Our starting design is a nanobody against the sigma subunit of an AP complex, an adaptor in vesicle traffic.

The target's sequence: MIHFVLLISRQGKVRLTKWYSPYTQKERSKVIRELSGVILSRAPKLCNFVEWRGHKVVYKRYASLYFCMCIDDADNELEVLEMIHHFVEILDRYFGSVCELDLIFNFHKAYYILDEILICRRASGVEQKKLLLG

The starting nanobody: QVQLQESGGGLVQPGGSLRLSCAASGSSISDDTVGWYRQVPGKERELVATIIDDDSAGFADSARGRFTISRGNAKNTVYLQMNNLKPEDTAVYYCWSMNPALGPDETWGQGTQVTVSS

Co-folded model of the target and the binder:
């Protein structure tokens, strides 16, 4: 299960969140603070996932943003990393780049694309990827 | 829960200027993404300008060079300065905000009318 999605800048600013598990507002703030510190402190050559609070966090940096997804230990990190790559690929095609200002200016479309990708993961991926890209 | 109140709309001649204000209450918007949308009757709302927490701003092509967006000193008010207004700028202008840390929860103001006519 994906517990949350988090996009943070290199400076630690939150640009997008999606919460799938029941977190209070106080818990969300603590998650953001702690996880930002962990991910931003990692050397660029380290692998694209880290254990955090009994979960796995899959992350990847694209341009000025870190794309993060928190998952259960039983979940496949490589499938989640592929989802992150796919999300970025669609954003890149829609906006021409995956930069902080494009995400901010197109906020509603970014959330729509994220939701469609998560639905596409549960359904057949090929047909839904064409619809999202069309 | 944040609430937004727009003010500063009105009737102005072509080439004139107006300054719209968006005042937040209930909670701070200093860390929020804040924007101005406008809507002409029968059309969808369109984004005009945005400002983020470090005061970086973005503009629609129709607004670039004529409009500026800023935060007030206390950072709970956002201004849209509109210069060289044209009849096609006539619309209801809505303030919008979203705290990216809280997910896709957005807040809209009730709107302020801007009318540009001679």
């Amino acid at each position: 299960m994906i517990h949350f999605v988090l996009l943070i800048s290199r400076q630690g600013k939150v640009r997008l969140t999606k919460w799938y598990s029941p977190y209070t507002q106080k818990e969300r703030s603590k998650v953001i603070r702690e996880l930002s510190g962990v991910i931003l402190s990692r050397a660029p050559k380290l692998c694209n996932f880290v254990e955090w609070r009994g979960h796995k966090v899959v992350y990847k940096r694209y341009a000025s943003l870190y794309f993060c997804m928190c998952i259960d230990d039983a979940d496949n990190e490589l499938e989640v990393l592929e989802m992150i790559h796919h999300f970025v690929e669609i954003l890149d095609r829609y906006f021409g780049s995956v930069c902080e200002l494009d995400l901010i200016f197109n906020f509603h479309k970014a959330y729509y694309i994220l939701d469609e990708i998560l639905i596409c993961r549960r359904a057949s991926g090929v047909e839904q990827k064409k619809l999202l890209l069309g | 829960q944040v609430q937004l109140q727009e003010s500063g709309g009105g009737l102005v001649q072509p080439g004139g200027s107006l300054r719209l204000s968006c005042a937040a209450s209930g909670s701070s918007i200093s860390d929020d993404t804040v924007g101005w949308y406008r809507q002409v009757p029968g059309k969808e709302r369109e984004l005009v300008a945005t400002i983020i927490d470090d005061d970086s701003a973005g503009f629609a092509d129709s607004a670039r060079g004529r409009f500026t967006i800023s935060r007030g000193n206390a950072k709970n008010t956002v201004y849209l300065q509109m210069n060289n207004l044209k009849p096609e700028d006539t619309a209801v202008y809505y303030c919008w905000s979203m705290n990216p840390a809280l997910g896709p929860d957005e807040t809209w103001g009730q709107g302020t009318q801007v009318t540009v006519s001679s």

Residues are numbered sequentially along each chain, without antibody numbering. All structures and outcomes here are computed, and none has been tested by experiment.

The nanobody sets T33, L47, I52, W96 and M98 against a hydrophobic helical patch, the target's I104, F105 and F107. Its Y37 and E106 hydrogen-bond to the target's H108, and its D53 forms a salt bridge with the target's R15. The tip of CDR3 makes backbone hydrogen bonds to the target's T17, W19 and R28. Each variant mutates the best nanobody so far, the incumbent.

## Variant 1: W96K/L102H/G103V

All three mutations fall in CDR3. W96 packs on the target's F107, L102 meets its Q25 and R28, and the backbone of G103 bonds to its T17.

Predicted binding is greatly reduced, and no reliable pose emerges. A charge against the hydrophobic patch could be responsible, as could a stiffer backbone without glycine.

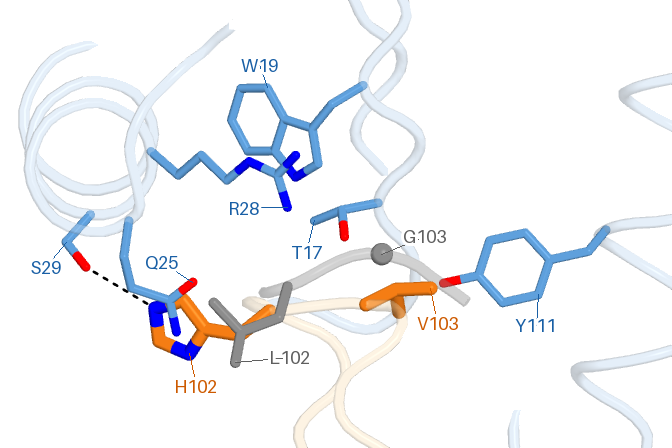
L102H and G103V near the target's T17, Q25 and R28, with old side chains gray, new ones orange and target residues blue. Each close-up shows one of several predicted models, with close polar atoms joined by dashes; the description keeps to bonds found in a majority of the models.

## Variant 2: L102A

Here only the leucine resting on the target's Q25 is shortened.

Predicted binding is essentially unchanged, so the incumbent stays. Alanine gives up that packing but keeps the backbone hydrogen bond to the target's R28, suggesting that the leucine side chain contributes little.

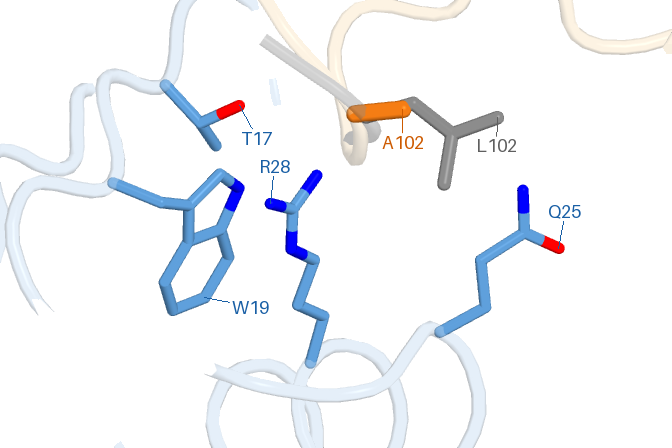
L102A beside the target's Q25 and R28.

## Variant 3: I52L

In CDR2, the isoleucine lying against the target's I104 becomes its isomer.

This variant ranks far higher and becomes the incumbent. L52 reaches the target's R15 and L101, while the nanobody's L47 and T50 settle onto the target's I104. Leucine branches farther from the backbone, which probably lets it and its neighbors fit the helix better.

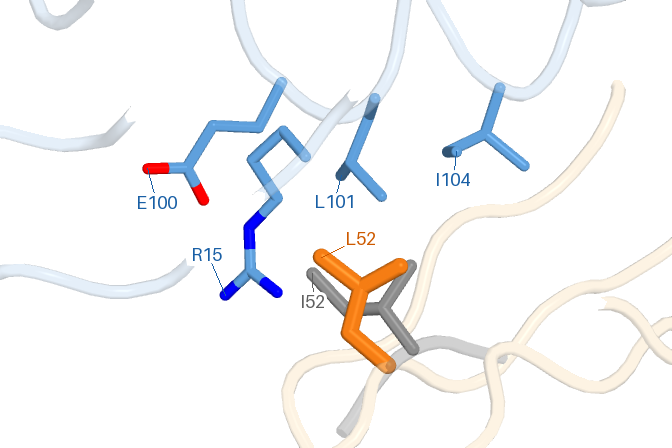
I52L among the target's R15, L101 and I104.

## Variant 4: T50H/M98F/L102F

Three rings come in. T50 in CDR2 touches the target's I104 and F105, M98 in CDR3 its F107, and L102 its Q25 and R28.

Predicted binding is improved, and all three carry forward. H50 keeps the target's F105, F98 spans its I104 and F107, and F102 adds packing on its R28. Broader coverage of the hydrophobic patch may explain the gain, though this variant cannot divide the credit.

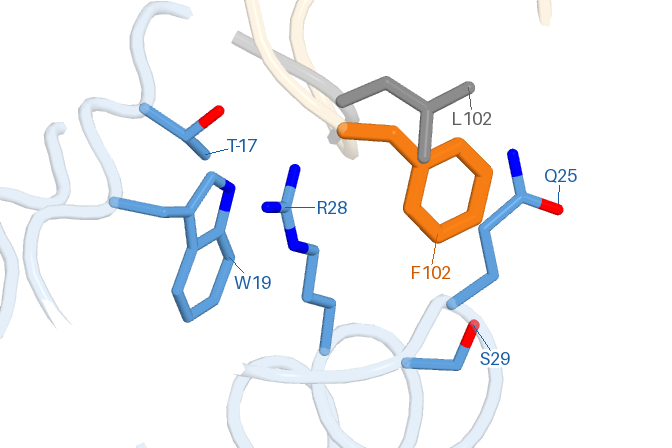
L102F near the target's Q25, R28 and S29.

## Variant 5: L52A/F102Y

L52, which lies on the target's L101, is trimmed, while F102, against its Q25 and R28, gains a hydroxyl.

The pair ranks far lower. A52 contacts the target's I104 and F105 instead of L101, Y102 only grazes the surface, and the nanobody's L47 and W96 lose the target's F105. Given the earlier gain from leucine, its removal is the likelier cause.

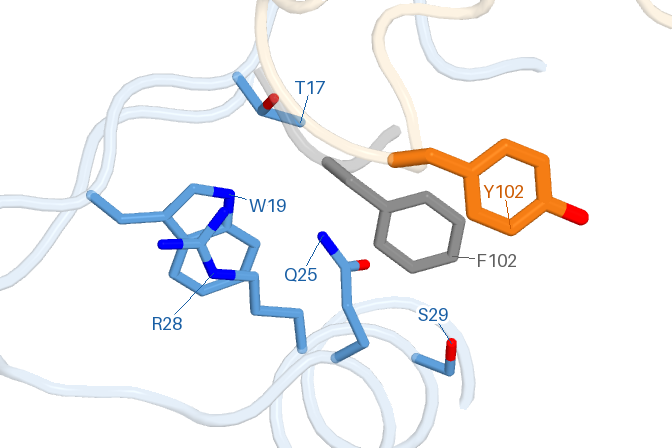
F102Y with the target's Q25, R28 and S29.

## Variant 6: F98Y/P104F

In CDR3, F98 covers the target's I104 and F107, and P104 sits on its F107 and Y111.

Predicted binding is much weaker, and the nanobody has no dependable placement. The hydroxyl may be buried without a partner, or replacing proline with a bulky ring may distort the loop.

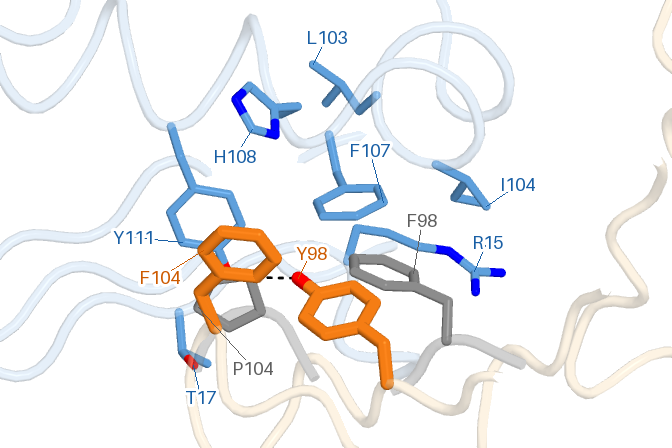
F98Y and P104F by the target's I104, F107 and Y111.

## Variant 7: T33A/H50T/F98H

These positions all face the helix: T33 in CDR1 touches the target's I104 and F105, H50 its F105, and F98 its I104 and F107.

The result ranks far below the incumbent. A33 scarcely reaches its partners, while T50 and H98 keep theirs. Smaller or more polar side chains probably cover this greasy surface less well.

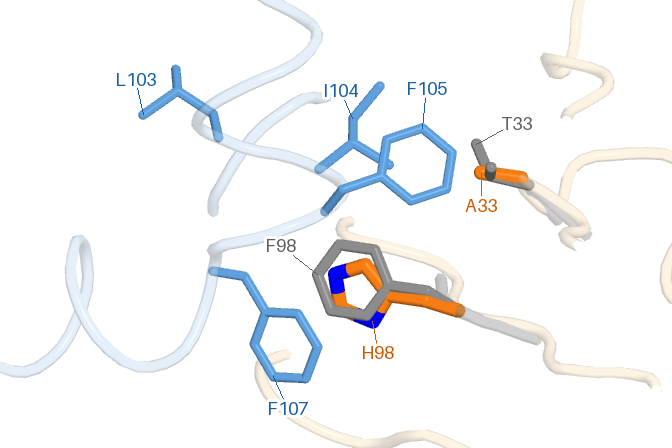
T33A and F98H facing the target's I104, F105 and F107.

## Variant 8: F98M

The ring bridging the target's I104 and F107 reverts to methionine, with nothing else altered.

Predicted binding is sharply reduced. M98 holds only the target's F107, and the nanobody's W96 also loses the target's I104. This isolates F98 as important, probably because a rigid, flat ring fills the space better than a flexible chain.

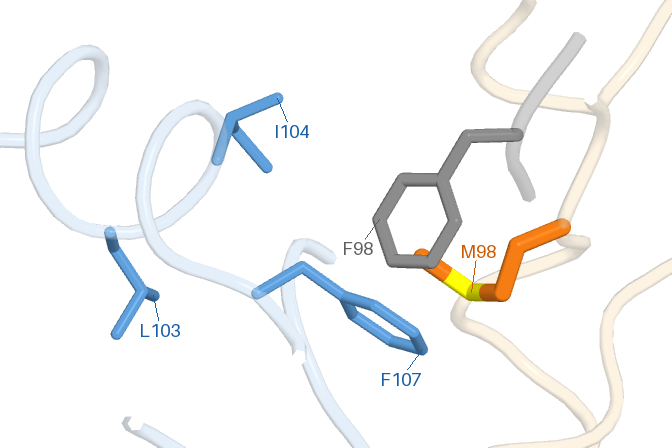
F98M next to the target's I104 and F107.

## Variant 9: T33I/F102V

T33, on the target's I104 and F105, trades its hydroxyl for more hydrocarbon. F102, on the target's Q25 and R28, shrinks.

Predicted binding is stronger, giving us a new incumbent. I33 keeps both helix partners, V102 merely brushes the target's T17, and the nanobody's A101 exchanges its backbone hydrogen bonds for packing on the target's V14. Isoleucine plausibly suits the nonpolar patch better, but neither mutation is tested alone.

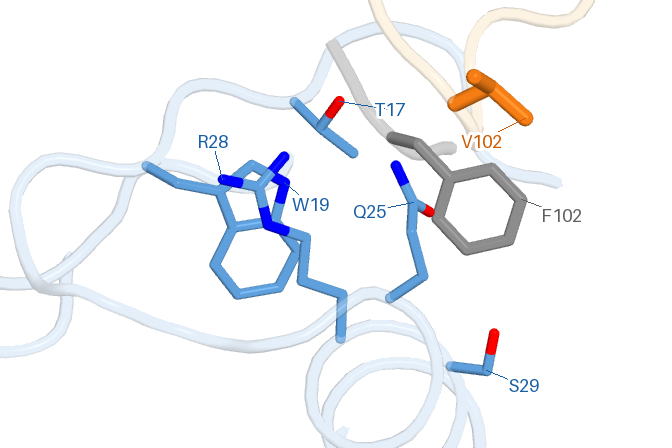
F102V near the target's T17, Q25 and R28.

## Variant 10: D53N/P100M

D53 in CDR2 pairs with the target's R15 and touches its K13. P100 in CDR3 packs on the target's V14 and R15 and bonds through its backbone to T17.

This combination ranks much lower. N53 offers only a neutral hydrogen bond to the target's R15. M100 extends to the target's L16 and Y111 but loses the bond to T17. Wider contact apparently cannot replace the charge pair, the proline's geometry, or both.

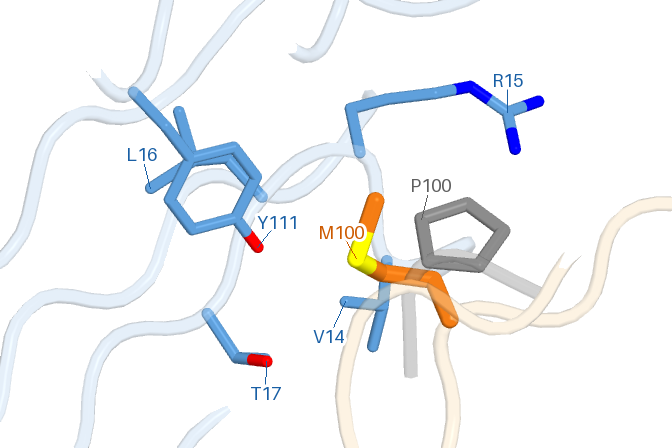
P100M alongside the target's V14, R15, L16, T17 and Y111.

## Variant 11: H50T/S56R/F98I

H50 now rests on the target's L101 and F105, S56 in CDR2 has no lasting contact, and F98 spans the target's I104 and F107.

Predicted binding is far weaker. T50 shifts to the target's I104 and F105, and I98 keeps only its F107. R56 forms a salt bridge with the target's E100 but also approaches its positive R15. That repulsion may add to the cost of losing the ring at 98.

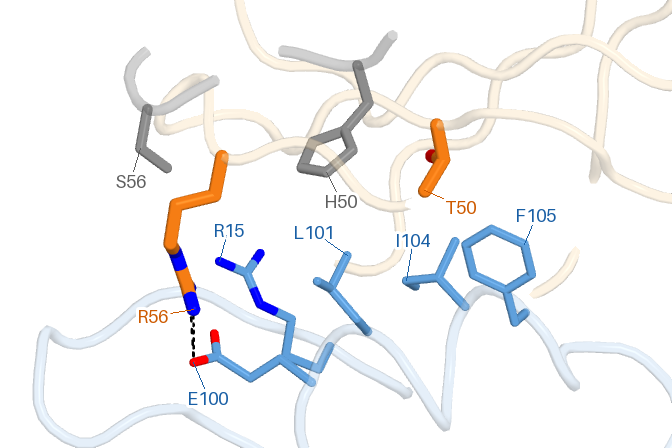
H50T and S56R near the target's R15, E100, L101 and F105.

## Variant 12: F98H/V102F/E106Y

Alongside F98 on the helix, we change V102, which skims the target's T17, and E106, which touches its F107 and hydrogen-bonds to its H108.

Again the variant ranks far lower. H98 loses the target's I104, F102 makes only glancing contact, and Y106 packs on the target's F107 and H108 without the hydrogen bond. A polar ring seems a poor substitute at 98, and the missing bond may matter too.

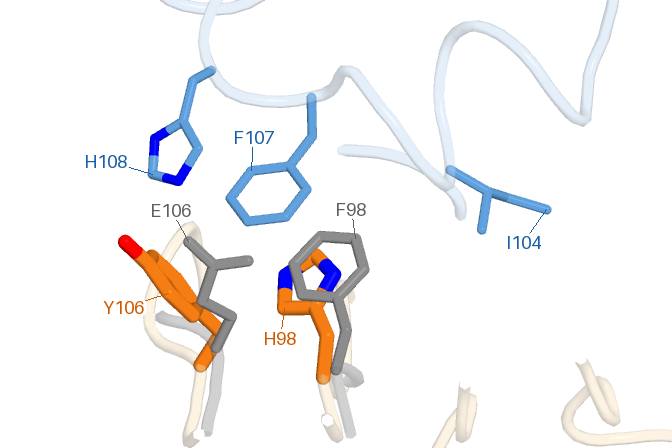
F98H and E106Y against the target's I104, F107 and H108.

## Variant 13: V102P

Proline replaces the valine that hardly meets the target's T17.

Predicted binding stays about level, and valine is retained. P102 makes backbone hydrogen bonds to the target's T17 and W19 and packs on its R28. These new contacts bring no evident gain, consistent with a tolerant position.

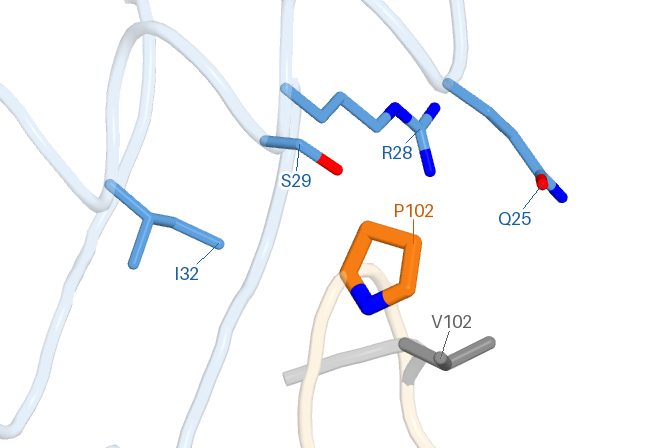
V102P beside the target's Q25, R28 and S29.

## Variant 14: L52I/A101E

L52, on the target's L101, returns to isoleucine, and A101 in CDR3, on the target's V14, becomes acidic.

Predicted binding is reduced. I52 has only a faint hold on the target's R15 and L101, while E101 lies against its V14 and I32. Both the poorer fit at 52 and a charge among nonpolar residues could contribute.

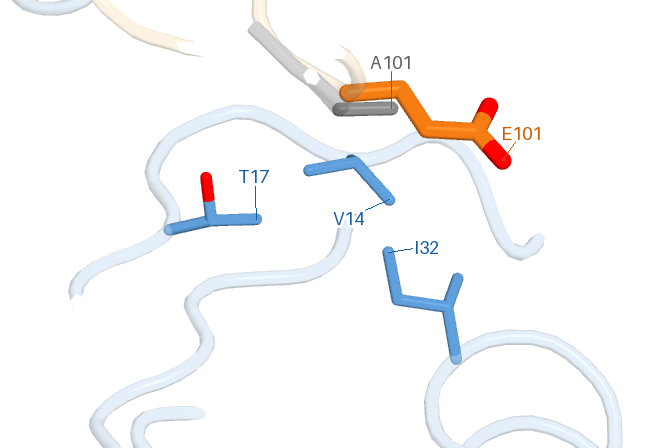
A101E with the target's V14, T17 and I32.

## Variant 15: F98I/V102F/D105P

Within CDR3, F98 covers the target's I104 and F107, V102 brushes its T17, and D105 has no steady partner.

This one ranks far beneath the incumbent. I98 retains only the target's F107, F102 reaches its Q25, and P105 still finds no partner. Losing the phenylalanine at 98 is the likeliest explanation, although proline could also strain the loop.

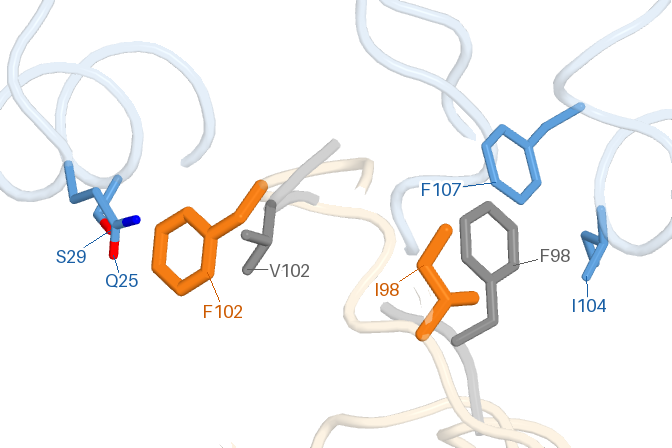
F98I and V102F near the target's I104, F107 and Q25.

## Variant 16: G103N

This CDR3 glycine lies just within reach of the target's T17 and Y111.

With asparagine there, predicted binding is about the same, and the incumbent stands. N103 makes no lasting contact. The nanobody's V102 gains a backbone bond to the target's Q25 while its P104 loses the target's F107, changes that may cancel.

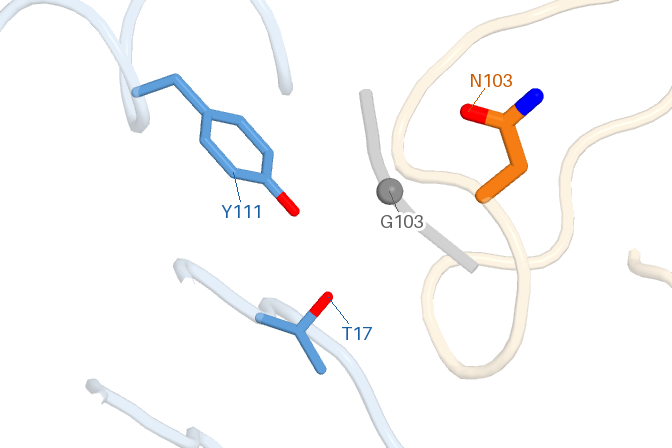
G103N by the target's T17 and Y111.

## What this target wants

The best design is variant 9, carrying T33I/T50H/I52L/M98F/L102V relative to the start. It ranks far higher than the starting nanobody, with a confidently predicted interface.

Its sequence: QVQLQESGGGLVQPGGSLRLSCAASGSSISDDIVGWYRQVPGKERELVAHILDDDSAGFADSARGRFTISRGNAKNTVYLQMNNLKPEDTAVYYCWSFNPAVGPDETWGQGTQVTVSS

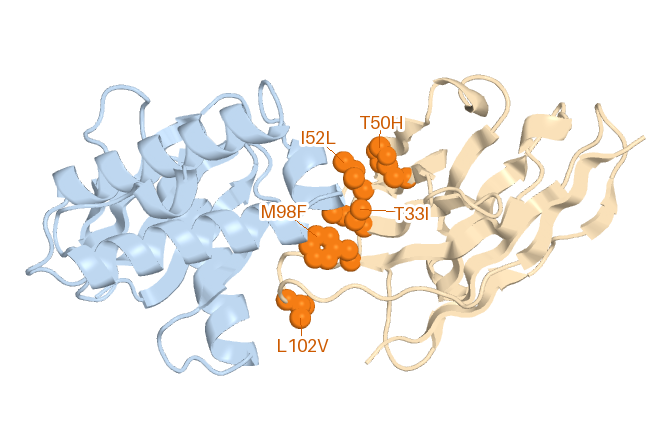
The whole final complex, with the target pale blue, the nanobody pale orange and side chains that differ from the start as orange spheres.

The predictions favor close, largely nonpolar packing on the target's L101, I104, F105 and F107. The clearest preferences, each isolated by a single mutation, are leucine at nanobody position 52 and phenylalanine at 98. Every variant that replaces either ranks lower. I33, L47, H50 and W96 complete the nanobody's cover of this patch, though their individual worth is less certain.

Around that core, the predictions favor keeping the nanobody's acidic D53 at the target's R15, P100 along its V14 to T17, P104 on its F107 and Y111, and E106 at its H108. These preferences rest on combined mutations, as do the warnings against charge at nanobody positions 96 and 101 and arginine at 56, near the target's R15.

Nanobody positions 102 and 103 look more forgiving, and extra contacts there need not improve predicted binding. Above all, avoid giving up the fit against the helix for contacts at the edge.